Student: The target is a DUF2000 domain-containing protein from Bacillota, possibly just one domain of it. Its sequence is MKCIMIVDENLPTGIIANTTAALGISLASAVNGLIGKKLLDKDGRTHQGITNIPIPILTLSKEEIKVRYDELLEKQDEDIHVIGFSEIAQKSLNYDDYGVKLLGVSKSEINYLGLCLYGPKKKINKLTGNLKMLR
The binder is a 66-residue minibinder, and its starting sequence is QDIKVIFKDLDKLREKLGDEVNDEYVRDHFMQFQDPDESLEESVKEFQEYALENLRKYVDLEVIDN

Predicted complex (target, then binder):
Amino acid sequence: MKCIMIVDENLPTGIIANTTAALGISLASAVNGLIGKKLLDKDGRTHQGITNIPIPILTLSKEEIKVRYDELLEKQDEDIHVIGFSEIAQKSLNYDDYGVKLLGVSKSEINYLGLCLYGPKKKINKLTGNLKMLR
Amino acid sequence: QDIKVIFKDLDKLREKLGDEVNDEYVRDHFMQFQDPDESLEESVKEFQEYALENLRKYVDLEVIDN
Repeated sequence: MKCIMIVDENLPTGIIANTTAALGISLASAVNGLIGKKLLDKDGRTHQGITNIPIPILTLSKEEIKVRYDELLEKQDEDIHVIGFSEIAQKSLNYDDYGVKLLGVSKSEINYLGLCLYGPKKKINKLTGNLKMLR
Repeated sequence: QDIKVIFKDLDKLREKLGDEVNDEYVRDHFMQFQDPDESLEESVKEFQEYALENLRKYVDLEVIDN
């Protein structure tokens, strides 16, 4: 199993950071077992469990992210979890506002700041291995 | 263990991908294939199969012992 995220590298750094954080929270809810156990340091302090897998952050243009998301959703490969973070989500005041705005648009009207993919390693590599890392 | 980055033609690669291409650039792209549950040799094979075409064409990776 492999996880990757795809973002538009032309976004402001703070928006990229928030996008990946939101996708990470959603992924941890959608897929069990991604959070490691609590750990102790040398002084016996407890550190909260975090992701137990690598999460490479890759890049595509805004236009390519939309095409990729729409294709993945249409294909409906049951082995691949696809999570998108839309411009609508980013611009909403709260989750109720997001829900109202999202009901008012069709798929052609939605653009994405980032995606998260989680699935079998070979499938993920075939889809994303040729993409550049975010630098 | 570590990897060794070997450029077949760095000038040609920089024509394709830009002047910032160097050892660190390649290592950064390789990082996406690293997996704690597999050997470094397997990660190199995945890079050679799936990485960006110009990197696959002009770069070899070798696993070396430290």
Where does the binder sit?

Tutor: Mostly on the target's tail, the loop from Gly129 to Arg135, and on the neighbouring helix with Lys121, Asn125 and Lys126. Lys2, Pro54, Pro56 and Leu58 complete the site, which is rich in positive charge. In the binder's helix 2, Asp28 forms a salt bridge with target Arg135, His29 packs against Lys132, and Phe33 packs against Asn125 and Gly129. Gln32 reaches Lys2 through its backbone and the backbone of Leu131 through its side chain, while packing on Pro56 and Leu58. In the following loop, Asp35 and Glu38 pair with Lys121, and Pro36 rests on Pro54. In helix 3, Glu46 packs on Lys121, and Tyr50 packs on Asn125 and Lys126 and shares a backbone-to-backbone hydrogen bond with Asn130.

Student: Is any of this measured?

Tutor: No. The structures are modelled, and each effect is inferred by comparing how a structure prediction model scores the interfaces.

Student: Take the mutant Q32L/E38K, with one mutation in helix 2 and one in the loop after it. How does it compare with the starting design, which is the current lead?

Tutor: It is predicted to bind worse, so the lead stays. The model gives no trustworthy placement for either new side chain. What is at stake is Gln32's bond to the Leu131 backbone and Glu38's salt bridge with Lys121. A likely problem is charge, since Lys38 would face a target lysine, but the two mutations aren't separated.

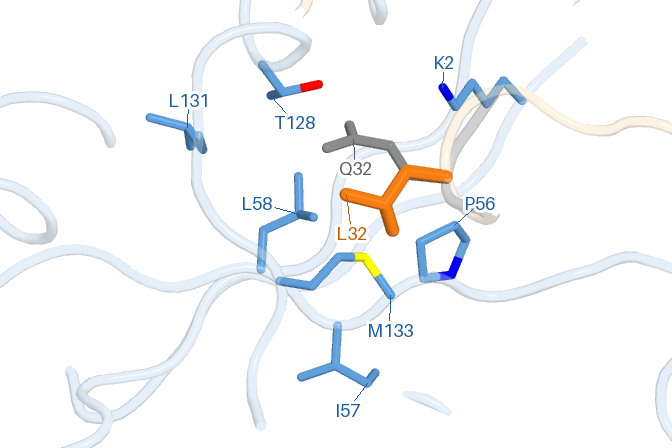
Binder mutation Q32L laid onto the earlier pose, old side chain gray and new one orange, near target residues Lys2, Pro56, Leu58 and Leu131 in blue. These views use one predicted model apiece and draw its polar contacts as dashes; some don't hold up in repeat predictions, and the text doesn't count them.

Student: What about Q32M/E46D, which changes helix 2 and helix 3?

Tutor: Predicted affinity stays about level, and the lead is kept. Met32 retains the backbone bond to Lys2 and the packing on Pro56 and Leu58. It adds contact with Gly129 and Met133 but loses the side-chain bond to Leu131's backbone. Asp46 gains a salt bridge with Lys121, while Asp35 loses its own. Gains and losses may roughly cancel.

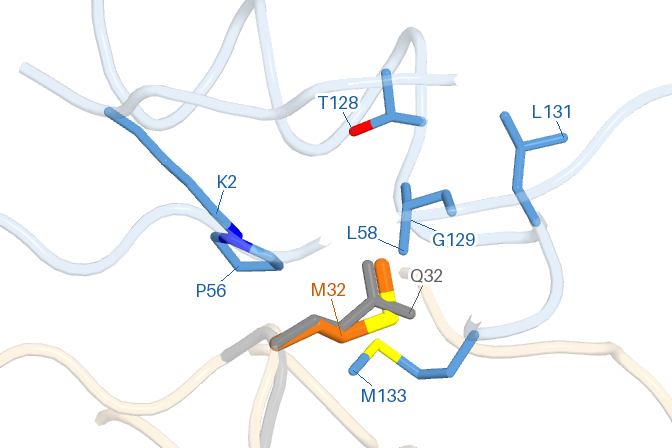
Binder mutation Q32M beside target residues Lys2, Pro56, Leu58, Leu131 and Met133.

Student: Next is Y25W/D28E/H29E, three mutations in helix 2.

Tutor: This mutant is expected to be a much stronger binder, and it becomes the current lead. Tyr25 only grazes Lys132, whereas Trp25 packs on Arg135 and bonds to it through its backbone. Glu28 keeps Asp28's salt bridge with Arg135. His29 packs on Lys132, while Glu29 packs on Met133 and Arg135, pairs with Arg135's charge and bonds to Met133's backbone through its side chain. Leu52 also comes to pack on Lys132. Extra negative charge beside Arg135 probably helps, though the three mutations come together.

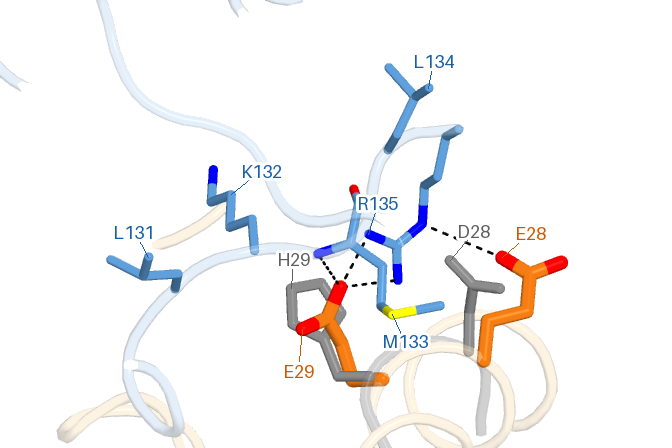
Binder mutations H29E and D28E facing target residues Lys132, Met133 and Arg135.

Student: Now E29K/F33Y, again in helix 2.

Tutor: It is predicted to diminish binding strongly, so the lead stands. Neither new side chain is placed with confidence. Glu29 had paired with Arg135, and Phe33 had packed on Asn125 and Gly129. Lys29 would bring positive charge towards a positive residue, a plausible cause of trouble, but F33Y could contribute too.

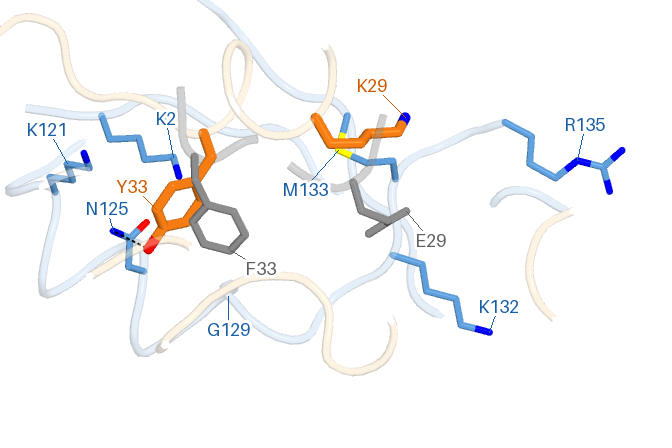
Binder mutations E29K and F33Y near target residues Asn125, Gly129, Met133 and Arg135.

Student: And W25F/E29Y/L52E, with two mutations in helix 2 and one in the loop after helix 3?

Tutor: Predicted affinity falls sharply, and the lead is unchanged. Phe25 touches Arg135 only lightly and lacks Trp25's backbone bond. Tyr29 gives up the salt bridge with Arg135 and the bond to Met133's backbone. In exchange it packs on Lys132 and its side chain bonds to Gly129's backbone. Glu52 keeps Leu52's contact with Asn130 but not the one with Lys132. Losing the negative charge at 29 is a reasonable suspect among the three.

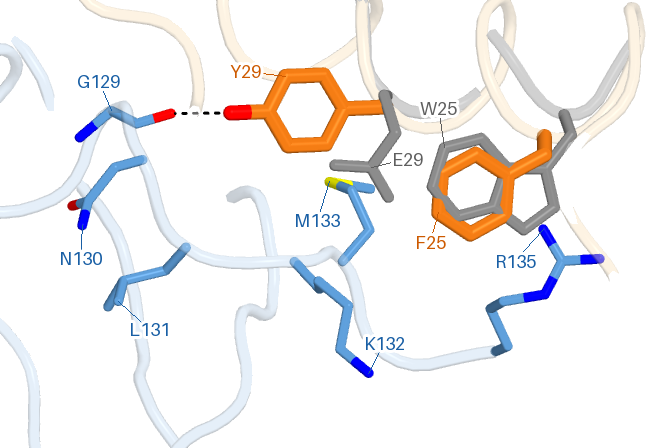
Binder mutations E29Y and W25F around target residues Gly129, Lys132, Met133 and Arg135.

Student: What does E42Q/L52T do, with one mutation in helix 3 and one in the loop beyond it?

Tutor: It is expected to be a much weaker binder and isn't carried forward. Residue 42 has no steady contact with the target before or after. Thr52 still packs on Asn130 but no longer on Lys132, as Leu52 did. That single lost contact looks small beside so large a drop, so the contacts don't really explain it.

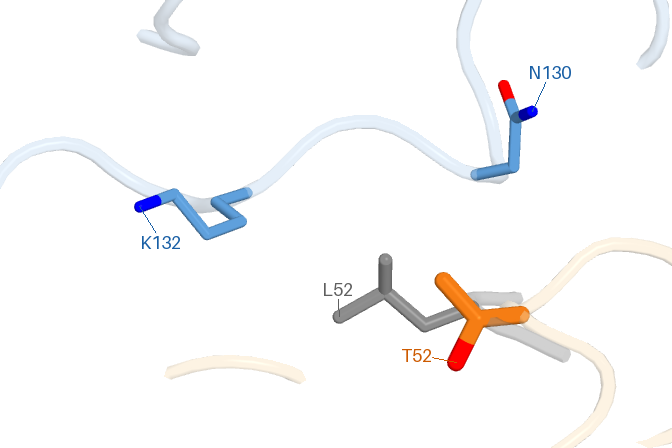
Binder mutation L52T next to target residues Asn130 and Lys132.

Student: Then E29Y/L52E, which leaves Trp25 in place?

Tutor: Binding is still predicted to be far worse, and the lead remains. Tyr29 and Glu52 make the same contacts as in the earlier triple mutant. Trp25 loses its backbone bond to Arg135 even though it isn't mutated, and Gln32 loses its packing on Met133. The comparison is useful: this pair is enough for a large predicted loss without W25F. The missing charge pair at 29 probably matters, but L52E isn't ruled out.

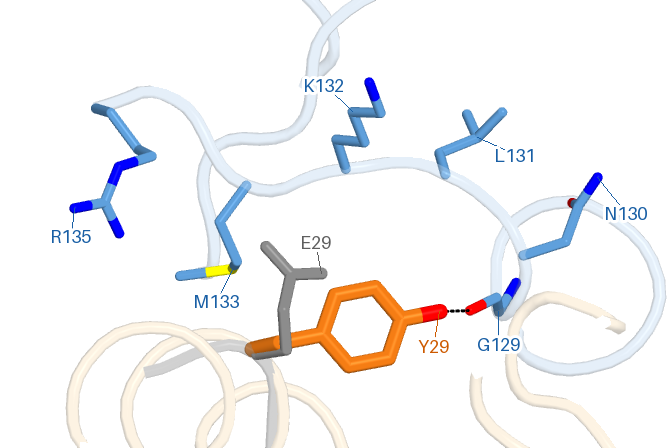
Binder mutation E29Y near target residues Gly129, Lys132, Met133 and Arg135.

Student: What about Q34E/E38Q, both in the loop after helix 2?

Tutor: This one is predicted to boost binding, and it replaces the current lead. Residue 34 grazes Pro54 either way. Glu38 packs on Lys121 and forms a salt bridge with it, while Gln38 keeps a hydrogen bond to the same lysine. On paper that looks like a loss, so the contacts don't account for the gain.

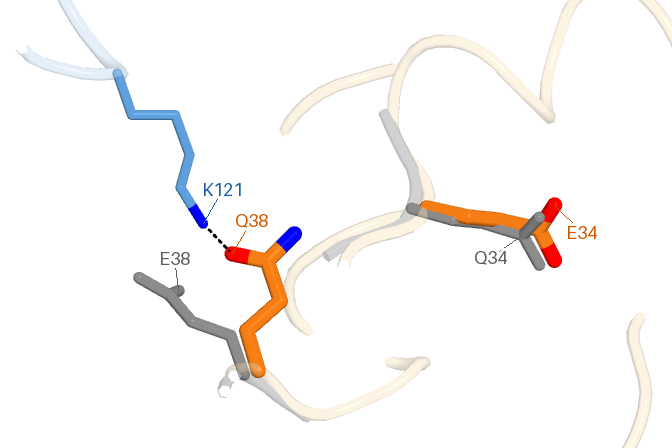
Binder mutations E38Q and Q34E with target residue Lys121.

Student: And E28F/F33Q, back in helix 2?

Tutor: It is predicted to bind far worse, so the lead holds. The model finds no dependable position for either new side chain. Glu28 had formed a salt bridge with Arg135, and Phe33 had packed on Asn125 and Gly129. The mutant removes a negative charge at one position and an aromatic ring at the other, and either loss could plausibly hurt.

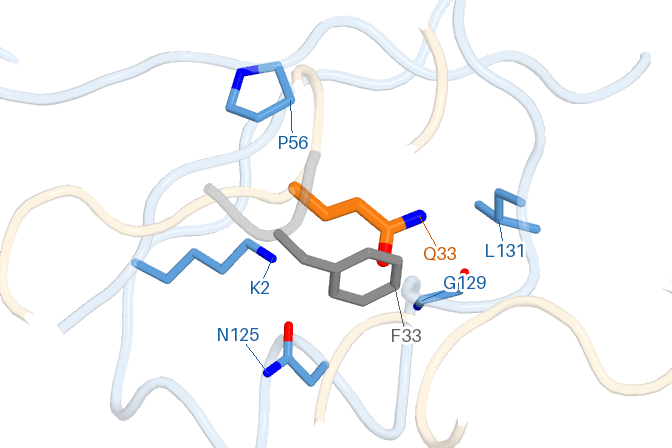
Binder mutation F33Q laid onto the earlier pose near target residues Pro56, Asn125, Gly129 and Leu131.

Student: Consider E29A/E46L/A51L, spread over helix 2, helix 3 and the loop after it.

Tutor: Predicted affinity drops a long way, and the lead stays. None of the new side chains has a reliable placement. Glu29 had packed on Lys132, Met133 and Arg135, with a salt bridge to the arginine and a bond to Met133's backbone. Residues 46 and 51 had only grazed the target. Alanine is too small and uncharged to replace Glu29, which is the likeliest weakness, though not an isolated one.

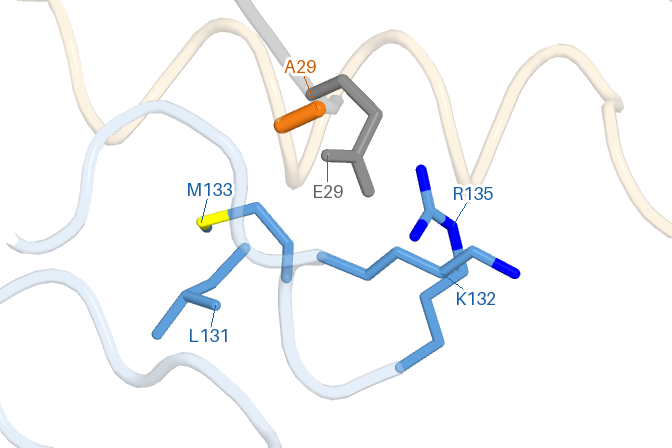
Binder mutation E29A laid onto the earlier pose near target residues Lys132, Met133 and Arg135.

Student: How about E29D/D35S/E46Y/L52F, which also reaches the loop after helix 2?

Tutor: It is expected to be a far weaker binder, and the lead doesn't change. Asp29 keeps the salt bridge with Arg135 and the bond to Met133's backbone but loses the packing. Ser35 only brushes Pro54 and Lys121, where Asp35 had a salt bridge, although Asp37 now pairs with Lys121. Tyr46 packs on Lys122 and Asn125, and Phe52 matches Leu52's contacts. Asp29's shorter side chain may cost some packing, but four mutations can't be untangled here.

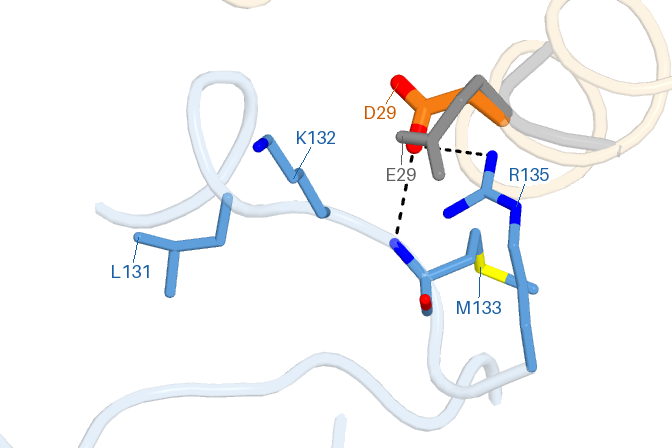
Binder mutation E29D beside target residues Lys132, Met133 and Arg135.

Student: Next, D23A/K45E/E46D/L52D: one mutation in helix 2, two in helix 3 and one in the loop after it.

Tutor: This mutant is predicted to bind better and becomes the current lead. Residues 23 and 45 have no steady target contact in either version, and residue 46 grazes Lys121 and Asn125 throughout. Leu52 packs on Asn130 and Lys132, whereas Asp52 merely brushes Gly129 and Asn130. Direct contact therefore shrinks while the prediction improves, and the model's contacts don't say why.

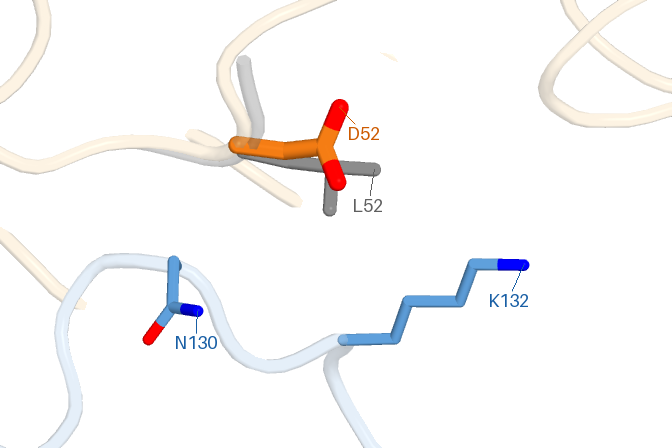
Binder mutation L52D near target residues Asn130 and Lys132.

Student: Now W25N/D35N/Y50F, touching helix 2, the next loop and helix 3.

Tutor: Binding is predicted to be far worse, so the lead is kept. Asn25 only skims Arg135, losing Trp25's packing and backbone bond. Asn35 is uncharged and swaps the salt bridge with Lys121 for light touches on Met1 and Lys121. Phe50 keeps every contact Tyr50 had, and Glu29 stops packing on Arg135. The lost ring at 25 and lost charge at 35 are the likelier causes.

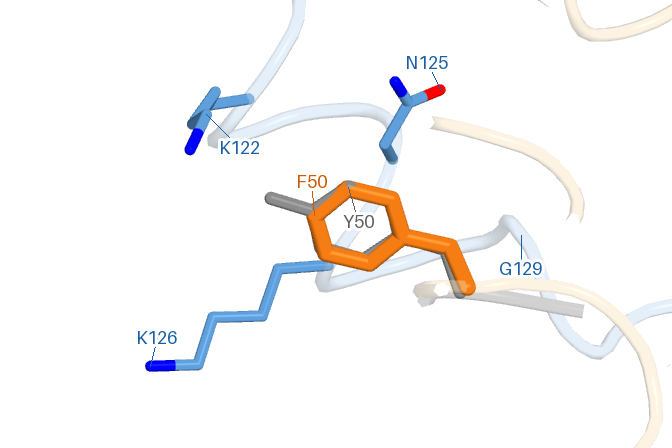
Binder mutation Y50F beside target residues Asn125, Lys126 and Gly129.

Student: What of L17F/E29D/Q32R, with one mutation in helix 1 and two in helix 2?

Tutor: It is predicted to diminish binding, and the lead stays. Phe17 loses Leu17's slight touch on Lys132. Asp29 keeps the Arg135 salt bridge and contact with Met133, but not the bond to Met133's backbone or the packing on Lys132 and Arg135. Arg32 loses Leu58, yet its side chain bonds to the backbones of Thr128 and Gly129 as well as Leu131. More hydrogen bonds don't rescue the mutant; another positive charge on this positive surface may be a cost.

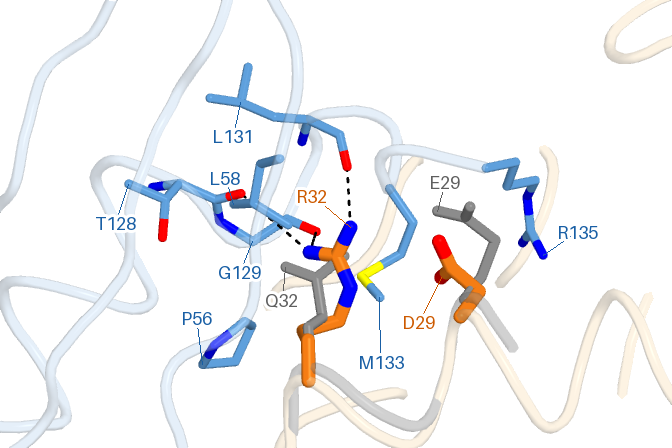
Binder mutations Q32R and E29D near target residues Pro56, Gly129, Leu131, Met133 and Arg135.

Student: And E29D/Q32L, both in helix 2?

Tutor: It is expected to bind much worse, leaving the lead in place. Neither replacement is confidently placed. Leu32 can't make Gln32's side-chain bond to the Leu131 backbone, which may hurt. That can't be the whole story, though, because Q32M lost the same bond in a mutant that came out level.

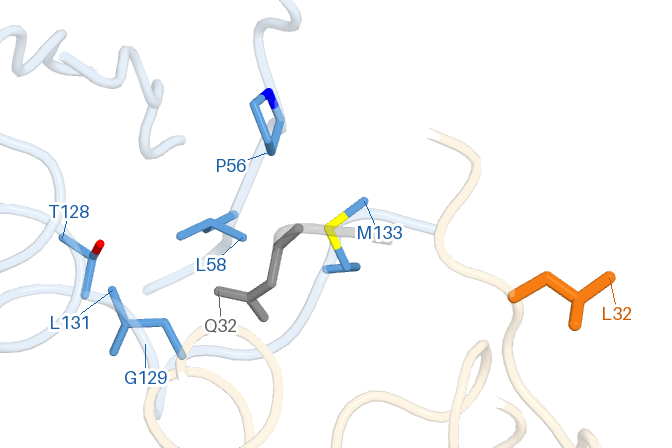
Binder mutation Q32L laid onto the earlier pose near target residues Pro56, Leu58, Leu131 and Met133.

Student: Then K12E/E29Q/S43T/D52E, scattered from helix 1 to the loop after helix 3?

Tutor: Predicted affinity falls, and the mutant is set aside. Residues 12 and 43 have no steady target contact before or after. Gln29 keeps the bond to Met133's backbone and packs on Met133, but loses the salt bridge with Arg135 and the packing on Lys132 and Arg135. Glu52 gains packing on Asn130, while Trp25 loses its backbone bond. Gln29's missing charge is a sensible explanation, though not a proven one.

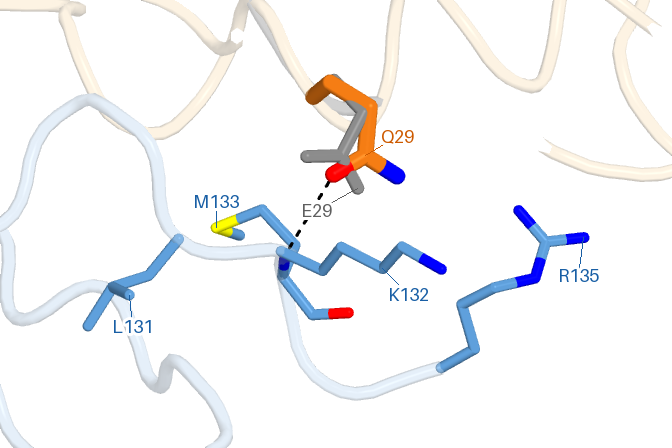
Binder mutation E29Q facing target residues Lys132, Met133 and Arg135.

Student: What about W25F/Q32R in helix 2?

Tutor: It is predicted to bind far worse, so the lead remains. Phe25 still packs on Arg135 but lacks the backbone bond. Arg32 keeps all of Gln32's contacts and adds bonds to the backbones of Thr128 and Gly129. Meanwhile Glu29, though unmutated, loses its bond to Met133's backbone and its packing on Lys132 and Arg135, while Asp35 gains packing on Lys121. Arg32's positive charge may again be unwelcome, but W25F could share the blame.

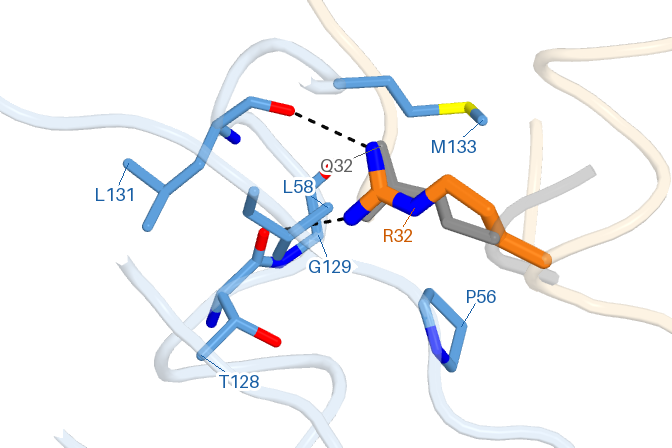
Binder mutation Q32R near target residues Pro56, Thr128, Gly129, Leu131 and Met133.

Student: Try W25Y/E28D/Q32K/Q38E, three mutations in helix 2 and one in the loop.

Tutor: It is expected to be a weaker binder, and the lead isn't replaced. Tyr25 packs on Arg135 without the backbone bond, and Asp28 keeps the salt bridge. Lys32 retains Gln32's contacts and adds packing on Gly129 and a side-chain bond to its backbone. Glu38 trades Gln38's hydrogen bond for packing and a salt bridge with Lys121. The contacts look fuller, so charge at 32 is only a possible reason.

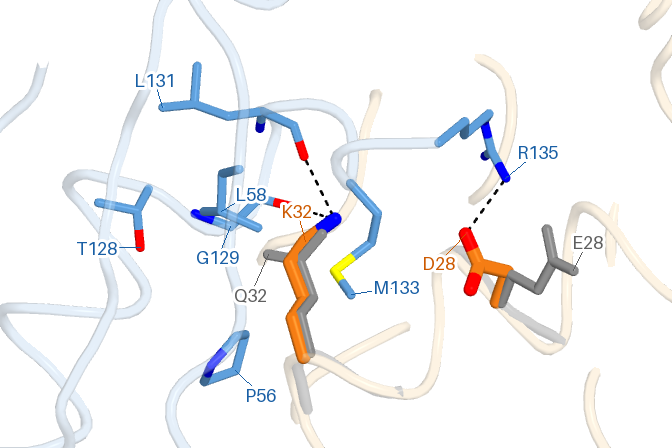
Binder mutations Q32K and E28D near target residues Gly129, Leu131, Met133 and Arg135.

Student: And W25Y/E28D without the other two?

Tutor: Predicted affinity is about unchanged, and the current lead is retained. Tyr25 still packs on Arg135 but loses the backbone bond, and Asp28 keeps its salt bridge. The comparison places the previous mutant's predicted loss on Q32K and Q38E together, without separating them. It also restores two starting residues at little cost, which hints that H29E carried much of the early gain.

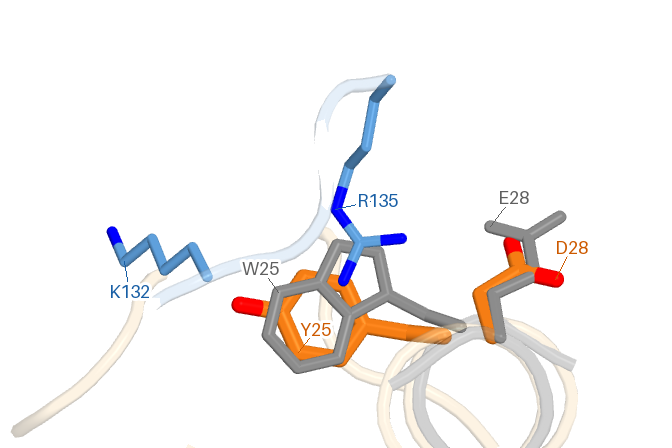
Binder mutations W25Y and E28D with target residues Lys132 and Arg135.

Student: So which design finishes as the overall best?

Tutor: The one that includes D23A/K45E/E46D/L52D on top of the two earlier improvements. It is predicted to bind far better than the starting design, with a confidently modelled interface. Its sequence is QDIKVIFKDLDKLREKLGDEVNAEWVREEFMQFEDPDQSLEESVEDFQEYADENLRKYVDLEVIDN

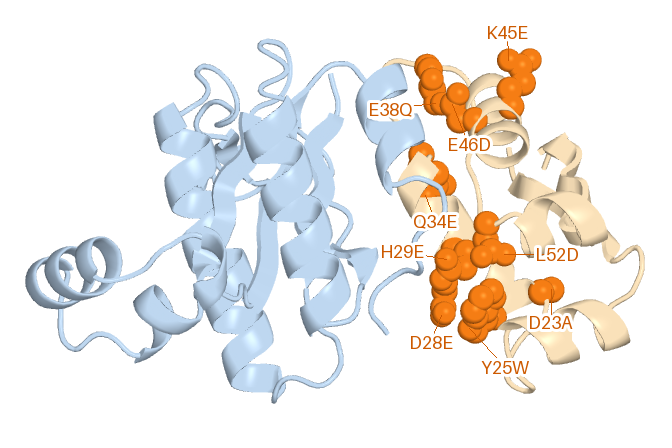
The whole final complex, with the target in pale blue, the binder in pale orange and the side chains that differ from the start as orange spheres.

Student: What does this target want from a binder?

Tutor: The predictions favor negative charge facing the target's Arg135 and Lys121. At 29, Glu fits best: it combines a salt bridge, a side-chain bond to Met133's backbone and packing. Every mutant replacing it with Lys, Tyr, Ala, Asp or Gln is predicted to be worse, always alongside other mutations. At 28, Asp and Glu both hold Arg135. At 35, Asp is the safe choice, as Ser and Asn appear only in losing mutants.

At 25, keep a large aromatic that packs on Arg135. Trp and Tyr look interchangeable when 28 changes too, while Phe and Asn appear only in poor combinations. Keep Phe33 against Asn125 and Gly129, since both mutants that alter it fall sharply. Tyr50 and Pro36 also belong to the final interface, but Y50F was never tested alone and Pro36 was never changed.

At 32, Gln is the favored choice. Met came out level in one pair, while mutants with Leu, Arg or Lys did worse, even when Arg or Lys made extra hydrogen bonds. At 38, Gln is favored, though its benefit was never isolated, and Lys is a risk beside Lys121. Position 52 remains puzzling: Asp sits in the best design, yet mutants with Thr, Glu or Phe did worse.

Above all, avoid adding positive charge to this positive surface, and don't judge a mutation by counting its contacts.